Engineer: What makes this site hard to bind? The target is S23 ribosomal protein, from a bacterium, and the binder is a nanobody.

Analyst: The site is mostly helical and crowded with charge. Acids and bases sit side by side, with only a few greasy side chains among them. A binder has to pair its charges with the right partners, avoid the wrong ones, and still bury some hydrophobic surface. Bear in mind that every effect on binding described here comes from a structure prediction model, not from a laboratory experiment.

Engineer: These are the starting sequences, with residues numbered sequentially along each chain.
Target: MEKIRNFRDLEIWKLGKSIVVDVYRATKGFPKEEIYGLVSQMRRAAVSIPSNIAEGFNRKHNAEYRQFLYVALGSCAELETHVEIAHDLAFVMVAQRDELLERLDHESKMLRNLIKRL
Starting binder: QVQLVESGGGLVQPGGSLRLSCAASGFTFSRFYMSWVRQAPGEGFEWVSSIFGSGVKVDGDSAKGRFTTSRDDAKNTLYLQMSNLQPEDTGVYYCATKTSPRRSNGEYSWGQGTQVTVSS

The predicted pose of the binder on its target:
Amino acid sequence: MEKIRNFRDLEIWKLGKSIVVDVYRATKGFPKEEIYGLVSQMRRAAVSIPSNIAEGFNRKHNAEYRQFLYVALGSCAELETHVEIAHDLAFVMVAQRDELLERLDHESKMLRNLIKRL
Amino acid sequence: QVQLVESGGGLVQPGGSLRLSCAASGFTFSRFYMSWVRQAPGEGFEWVSSIFGSGVKVDGDSAKGRFTTSRDDAKNTLYLQMSNLQPEDTGVYYCATKTSPRRSNGEYSWGQGTQVTVSS
């Protein structure tokens, strides 16, 4: 069985990147007063997911890899909270909220499973 | 009440193809990701693939290159196109979804499964 040699081949990275794109699209229409508030926080949390996966993948030791994956997992939970708040404030539509939460749930499950195998 | 009914299983020779279907009802199909899961004889459950309402797919190792998951939201139906089937693909194939409130302890709903047997 051949090893994955590039983090770009990881399904968790691909899904994480898709979450980033959707967060940027969803936050584009937020009120201007949120640029340094919820917009900034949501985009930072979203980018952290695939970034930490990539960083951990490139580390030599599984202990380091696992640490980065835990950061990515924490960012998933943070972003879930932001998405719920954004919906409660009527900044995102229910369809956008549902799709983001579905992807974050699946991403979190995949991260936990990978952490267990390391 | 969520209902998932798998069909399309059967006996095929190695190298053959099958298309599985999962008819869904009792929930707003387009809002939830759908998954295929399989269980080989005497083995645990193995996640095969998932597809989101948007059409975005995530494939497990067993699905890459051979299996294609799709959905038809107008028909509330999930599909698994399987190609180049091998004896190790033998098992019961289930569709699954989680429609509980979005909480960490939400439960998955499962269909009854459809049998796929790959043998000479």

Analyst: In the starting model, binder F52 in CDR2 packs on the target's L15, E102, R103 and H106. Binder K98 in CDR3 forms a salt bridge with target D105, and binder Y33 in CDR1 contacts target E102, D105 and H106.

Engineer: The first mutant combines Y33G in CDR1, G53P in CDR2, and K98R and N105S in CDR3. How does it fare?

Analyst: It is predicted to be strongly deleterious, so the start remains the best design so far. The model no longer settles on a dependable placement, so there are no new contacts to read. Y33 had packed on target E102 and H106 and hydrogen-bonded to D105; glycine has no side chain to do either, which probably hurts. The other mutations can't be judged separately.

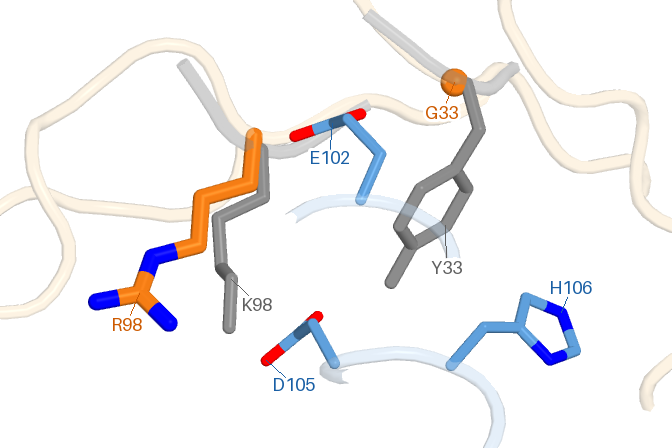
Y33G and K98R near target E102, D105 and H106, with the variant laid onto the earlier pose; old side chains are gray, new ones orange and target residues blue. Only one of the repeated predictions is pictured each time, with dashes for its possible hydrogen bonds; only those that persist from model to model count as bonds in the text.

Engineer: Next come F32W in CDR1, V56F in CDR2, and R102G and G106A in CDR3.

Analyst: This mutant is computed to be favorable and becomes the best design so far. W32 now packs on target D98 and E102, and F56 reaches L15 and S18 as well as R103. R102 gives up salt bridges to D98 and E102, but it also sat close to target R97, a like charge. The added aromatic surface may outweigh the lost pairing, though the four mutations came together. A106 has no steady target contact.

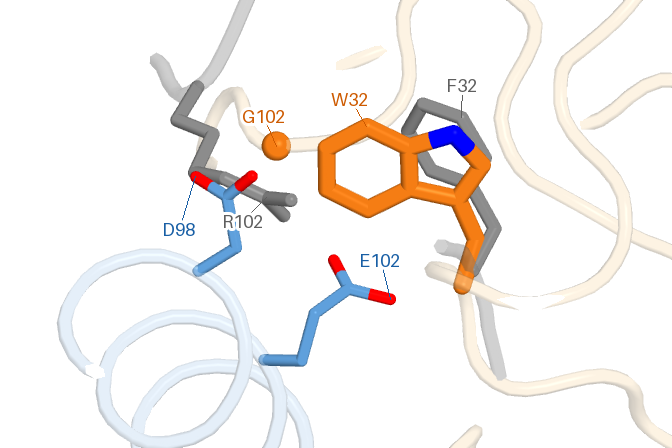
F32W and R102G beside target D98 and E102, with the old binder laid onto the new pose.

Engineer: What about S54D and D59T, both in CDR2?

Analyst: Together they are predicted to be beneficial, and both are carried forward. S54 hydrogen-bonded to target E99 and R103; D54 forms a salt bridge with R103 instead. Opposite charges suit each other, a likely part of the gain. Position 59 keeps its backbone hydrogen bond to target E11, and T59 no longer places an acid near that glutamate.

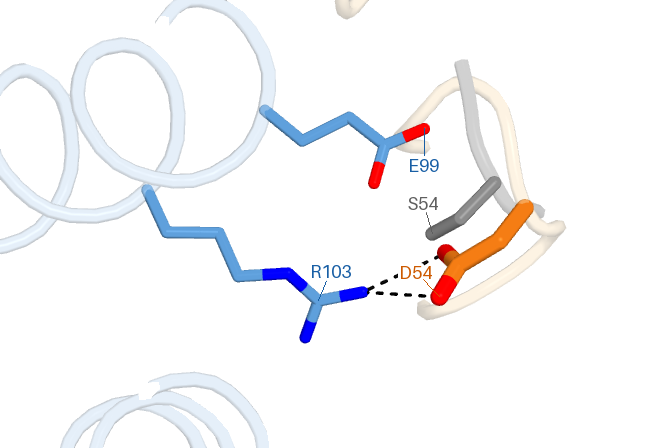
S54D near target E99 and R103.

Engineer: Now W32R in CDR1 with D54Q in CDR2?

Analyst: The pair is computed to be strongly unfavorable, and the best design so far stands. The binder loses its dependable placement. D54 had paired with target R103; glutamine is polar but uncharged, so it can't replace that salt bridge. W32 also gave up its packing surface on D98 and E102, so the blame can't be divided.

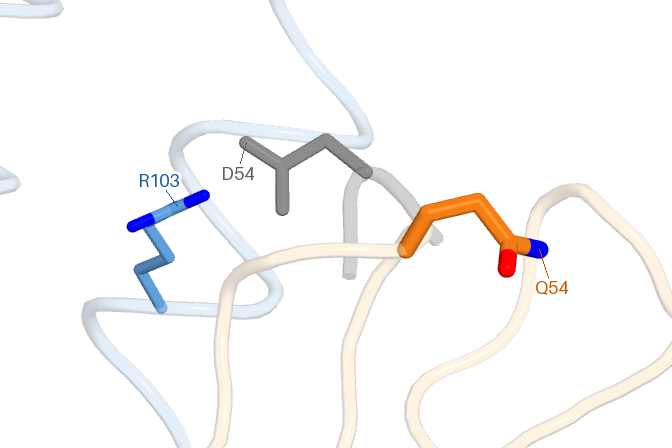
D54Q near target R103, with the variant laid onto the earlier pose.

Engineer: Then W32H and Y33L in CDR1, with S100I and Y108I in CDR3?

Analyst: That mutant is predicted to be beneficial and becomes the best design so far. The contacts only partly show why. H32 and I108 lose the target contacts of W32 and Y108, and I100 makes none, as S100 did. L33 still packs on target E102 and H106 but loses the hydrogen bonds of Y33. Meanwhile K98 packs on E102, and the backbone of G102 hydrogen-bonds to E102. The net gain remains largely unexplained.

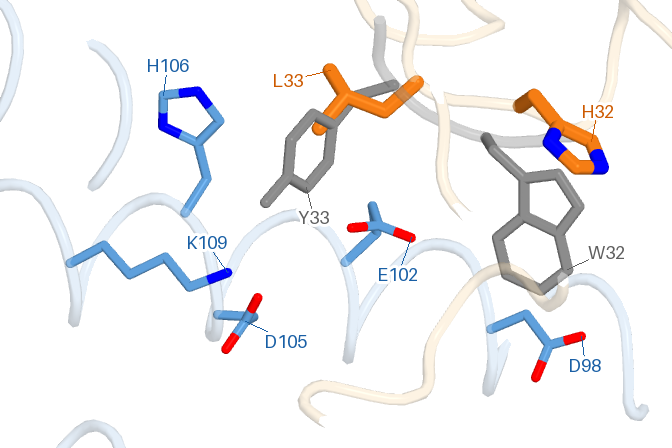
W32H and Y33L near target D98, E102, D105, H106 and K109.

Engineer: Suppose D54S, F56W and T59P in CDR2 are joined by K98R in CDR3.

Analyst: The prediction is strongly deleterious, so none is kept. Here the binding pose survives, and the losses are visible. S54 hydrogen-bonds to target E99 and R103 but has no charge for a salt bridge. W56 no longer packs on L15, and P59 loses the backbone hydrogen bond to E11. R98 keeps its salt bridges to E102 and D105. Loss of the charge at 54 is one plausible contributor among several.

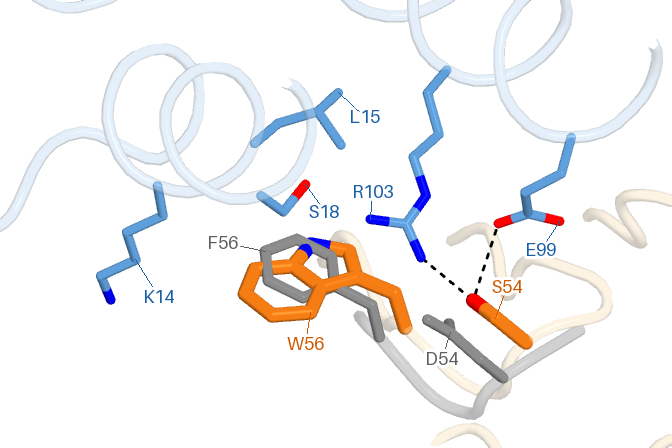
D54S and F56W near target K14, L15, S18, E99 and R103.

Engineer: And F52L in CDR2 with G102T in CDR3?

Analyst: This one is computed to be strongly unfavorable; the best design so far is unchanged. No reliable pose remains. F52 had spread over target L15, E102, R103 and H106, and leucine, smaller and not aromatic, probably covers them less well. G102T may share the blame, since G102 had bonded to E102 through its backbone.

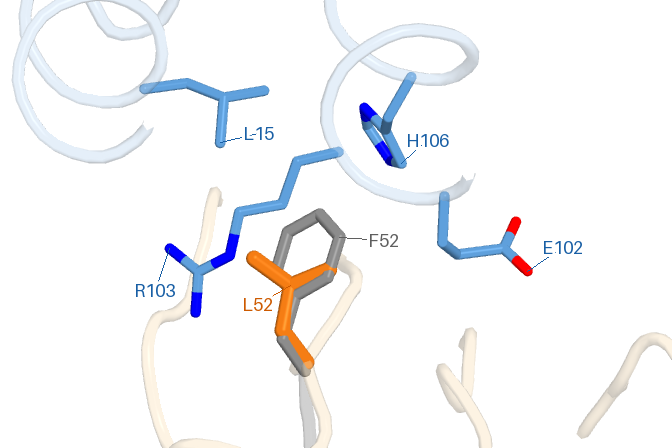
F52L near target L15, E102, R103 and H106, with the variant laid onto the earlier pose.

Engineer: How about L33I in CDR1, S50T and F56Y in CDR2, and G102A in CDR3?

Analyst: They are predicted to be strongly deleterious together, and are dropped. Yet several contacts look healthy: T50 keeps those of S50 to target H106, Y56 gains side-chain hydrogen bonds to the backbone of K14 and L15, and A102 packs on D98, L101 and E102. Against that, I33 no longer packs on H106, and T59 loses its bond to E11. These losses may matter, but they don't clearly account for so large a drop.

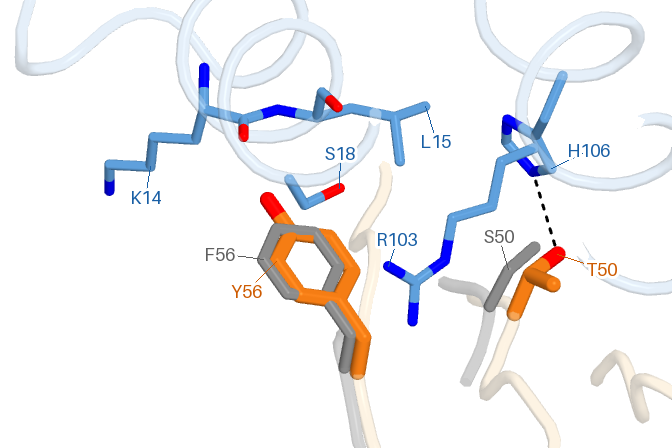
S50T and F56Y near target K14, L15, S18, R103 and H106.

Engineer: The next mutant has V58K in CDR2 with K98H, R103Q and S104F in CDR3.

Analyst: It is computed to be strongly unfavorable, and the best design so far stays. The placement becomes unreliable. K98 had salt bridges to target E102 and D105; histidine is usually much less positively charged, so it is a weaker partner for those acids. V58K also swaps a greasy contact with L15 and H106 for a charge, so the cause isn't isolated.

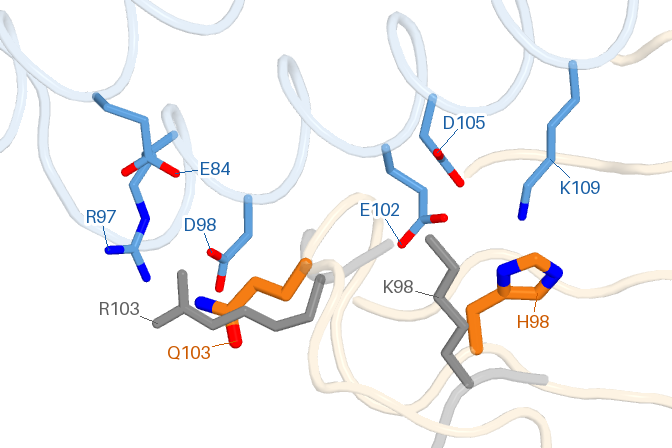
K98H and R103Q near target E84, R97, D98, E102, D105 and K109, with the variant laid onto the earlier pose.

Engineer: Try F56Y, V58L and T59K in CDR2, plus G102Y in CDR3.

Analyst: Strongly deleterious, according to the prediction, so nothing carries over. The pose is lost. G102Y puts a bulky ring where a bare glycine lay against target E102, and crowding is a fair suspicion. V58L keeps the position greasy but makes it larger, and no single mutation can be blamed.

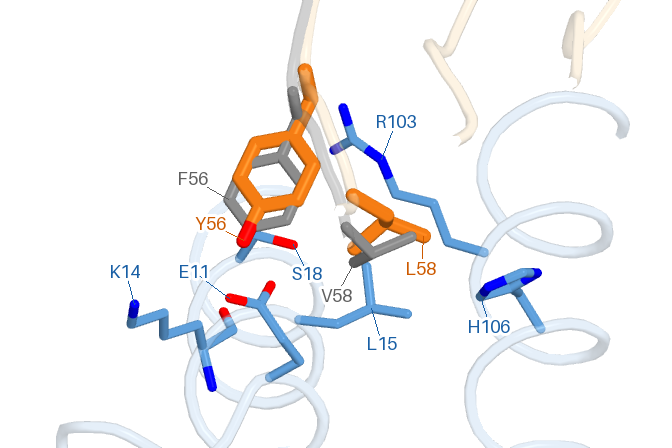
F56Y and V58L near target E11, K14, L15, S18, R103 and H106.

Engineer: What do L33F in CDR1, S50D and D54V in CDR2, and G102D in CDR3 do?

Analyst: As a set they are computed to be strongly unfavorable, leaving the best design so far in place. The model finds no trustworthy pose. D54V removes the negative charge that paired with target R103, while G102D adds one beside E102. Both changes run against the local charge, a reasonable though unproven explanation.

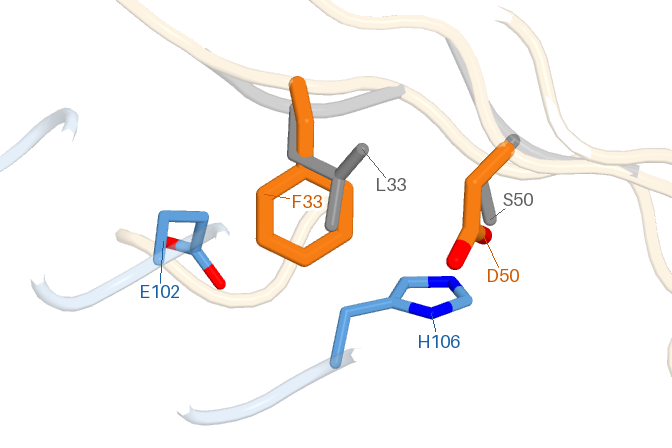
L33F and S50D near target E102 and H106, with the variant laid onto the earlier pose.

Engineer: A smaller change, then: R31K in CDR1 and S50M in CDR2?

Analyst: Even this pair is predicted to be strongly deleterious, and it is rejected. S50 hydrogen-bonds to target H106 and packs on it. Methionine is longer and can't make that side-chain hydrogen bond, which may be why the pose fails. R31 only grazes A95 in the best design so far, so its contacts suggest a lesser role, without proving one.

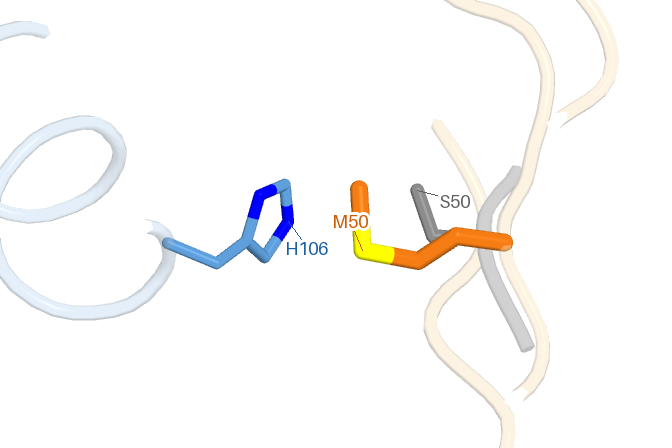
S50M near target H106.

Engineer: And L33F in CDR1, F52M and T59V in CDR2, and G102I in CDR3?

Analyst: That combination is computed to be strongly unfavorable; the best design so far holds. Again there is no dependable placement. F52M trades an aromatic ring packed on target L15, E102, R103 and H106 for a flexible chain, which probably fits less well. The other three mutations cloud the reading.

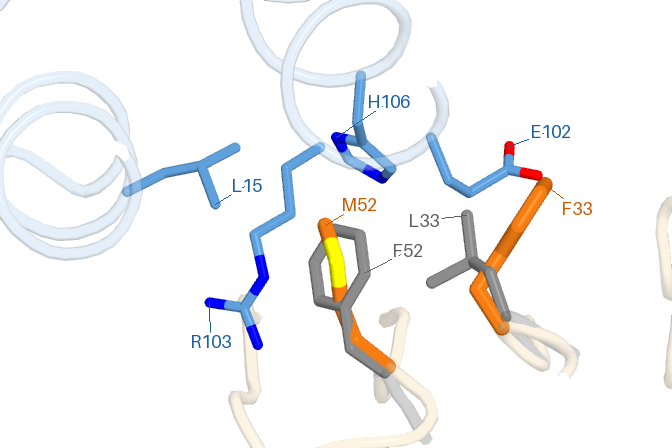
L33F and F52M near target L15, E102, R103 and H106, with the variant laid onto the earlier pose.

Engineer: Now F56Y and T59D in CDR2, with K98R and G102R in CDR3.

Analyst: The mutant is predicted to be strongly deleterious and isn't adopted. Its pose can't be trusted. T59D returns an acid to a spot next to target E11, where like charges would be expected to repel. The starting design tolerated D59, however, so this can be only part of the story.

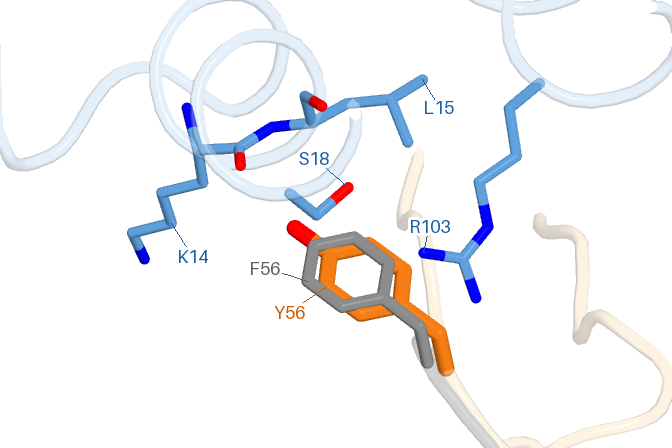
F56Y near target K14, L15, S18 and R103.

Engineer: Does D54E fare differently, alongside F56Y and V58T in CDR2 and S104G in CDR3?

Analyst: No, the set is computed to be strongly unfavorable, and the best design so far remains. D54E keeps the negative charge but lengthens the side chain, and V58T makes a greasy contact with target L15 and H106 more polar. Either could contribute to the lost pose; the data don't separate them.

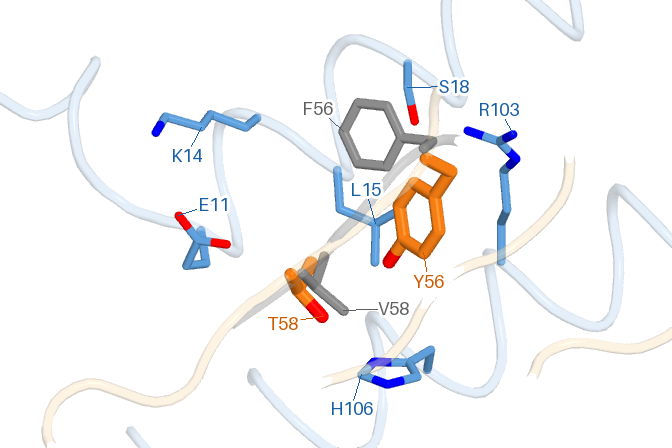
F56Y and V58T near target E11, K14, L15, S18, R103 and H106, with the variant laid onto the earlier pose.

Engineer: Next, F52K, D54T and F56E in CDR2 with P101R in CDR3.

Analyst: This is predicted to be strongly deleterious, and the mutations are discarded. Two aromatic side chains that pack on the target, F52 and F56, both become charged. Losing that greasy surface, including contact with target L15, likely explains much of the failure to find a pose.

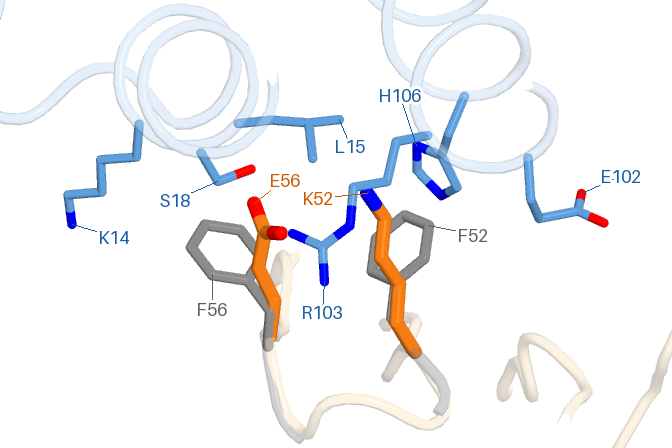
F52K and F56E near target K14, L15, S18, E102, R103 and H106, with the variant laid onto the earlier pose.

Engineer: What of S50D in CDR2 with S104P in CDR3?

Analyst: The pair is computed to be strongly unfavorable, so S50 and S104 stay. The pose holds, and D50 still hydrogen-bonds to target H106 and packs on it. Elsewhere, framework W47 loses its packing on M110 and V58 loses L15. Those lost greasy contacts may contribute, but they hardly explain the size of the drop.

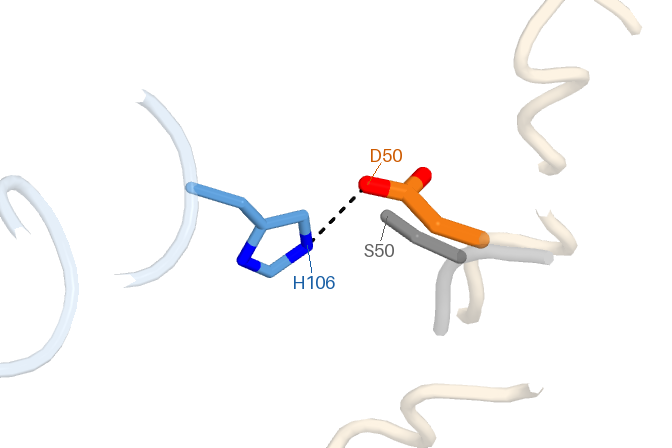
S50D near target H106.

Engineer: And S50D with F52Y in CDR2, and G102I with S104I in CDR3?

Analyst: It is predicted to be strongly deleterious, and the best design so far is kept. The placement is lost. F52Y retains the ring but adds a polar hydroxyl to a side chain packed on target L15, E102, R103 and H106, a possible cost. G102I also adds bulk beside E102, so the cause stays open.

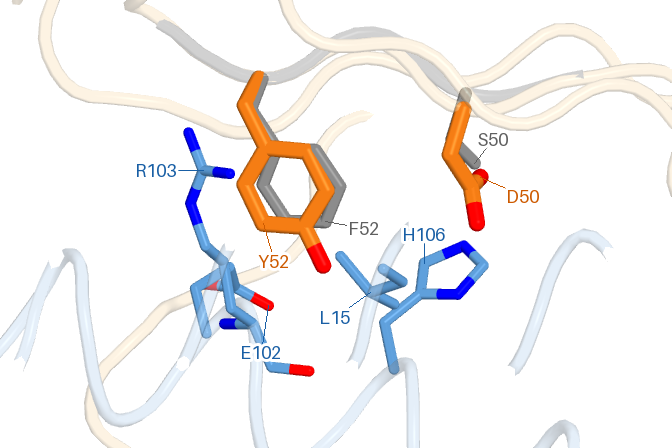
S50D and F52Y near target L15, E102, R103 and H106, with the variant laid onto the earlier pose.

Engineer: Which design is the overall best?

Analyst: The one that took on W32H, Y33L, S100I and Y108I, on top of the two earlier favorable sets. It is predicted to be far better than the start.
Final binder: QVQLVESGGGLVQPGGSLRLSCAASGFTFSRHLMSWVRQAPGEGFEWVSSIFGDGFKVTGDSAKGRFTTSRDDAKNTLYLQMSNLQPEDTGVYYCATKTIPGRSNAEISWGQGTQVTVSS

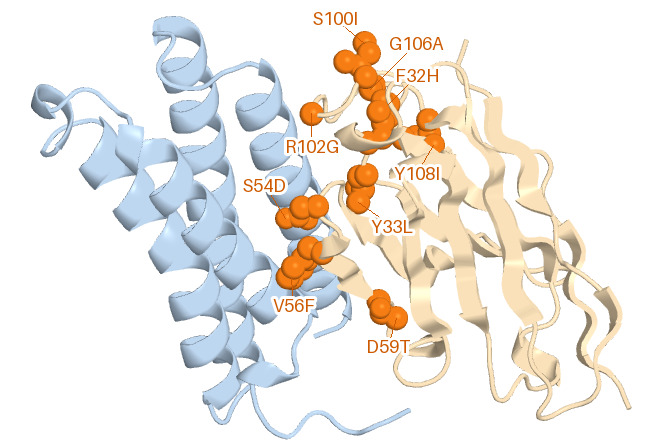
The whole final complex, with the target pale blue, the binder pale orange and the side chains that differ from the start as orange spheres.

Engineer: So what does this target want from a binder?

Analyst: The predictions favor a greasy CDR2 patch ringed by well-matched charges. F52 and F56 supply aromatic surface around target L15 and R103, and V58 adds a compact greasy contact with L15 and H106. Every replacement tried at 52 and, once F56 was in place, at 56 and 58 accompanied a large predicted loss, even the conservative ones.

For charge, D54 suits target R103, and K98 suits E102 and D105. Framework K64 and D61, never varied, also form salt bridges, with E11 and R117. At position 50, a small serine beside H106 is favored over threonine, methionine or aspartate. L33 offers modest greasy packing on E102 and H106, and T59 bonds to E11 through its backbone. At 102, glycine is the safest choice beside E102.

Avoid charges in the greasy patch, loss of the charges at 54 and 98, and added bulk at 102. Hold these lessons with some doubt: the mutations always came in groups, so no position's effect is isolated.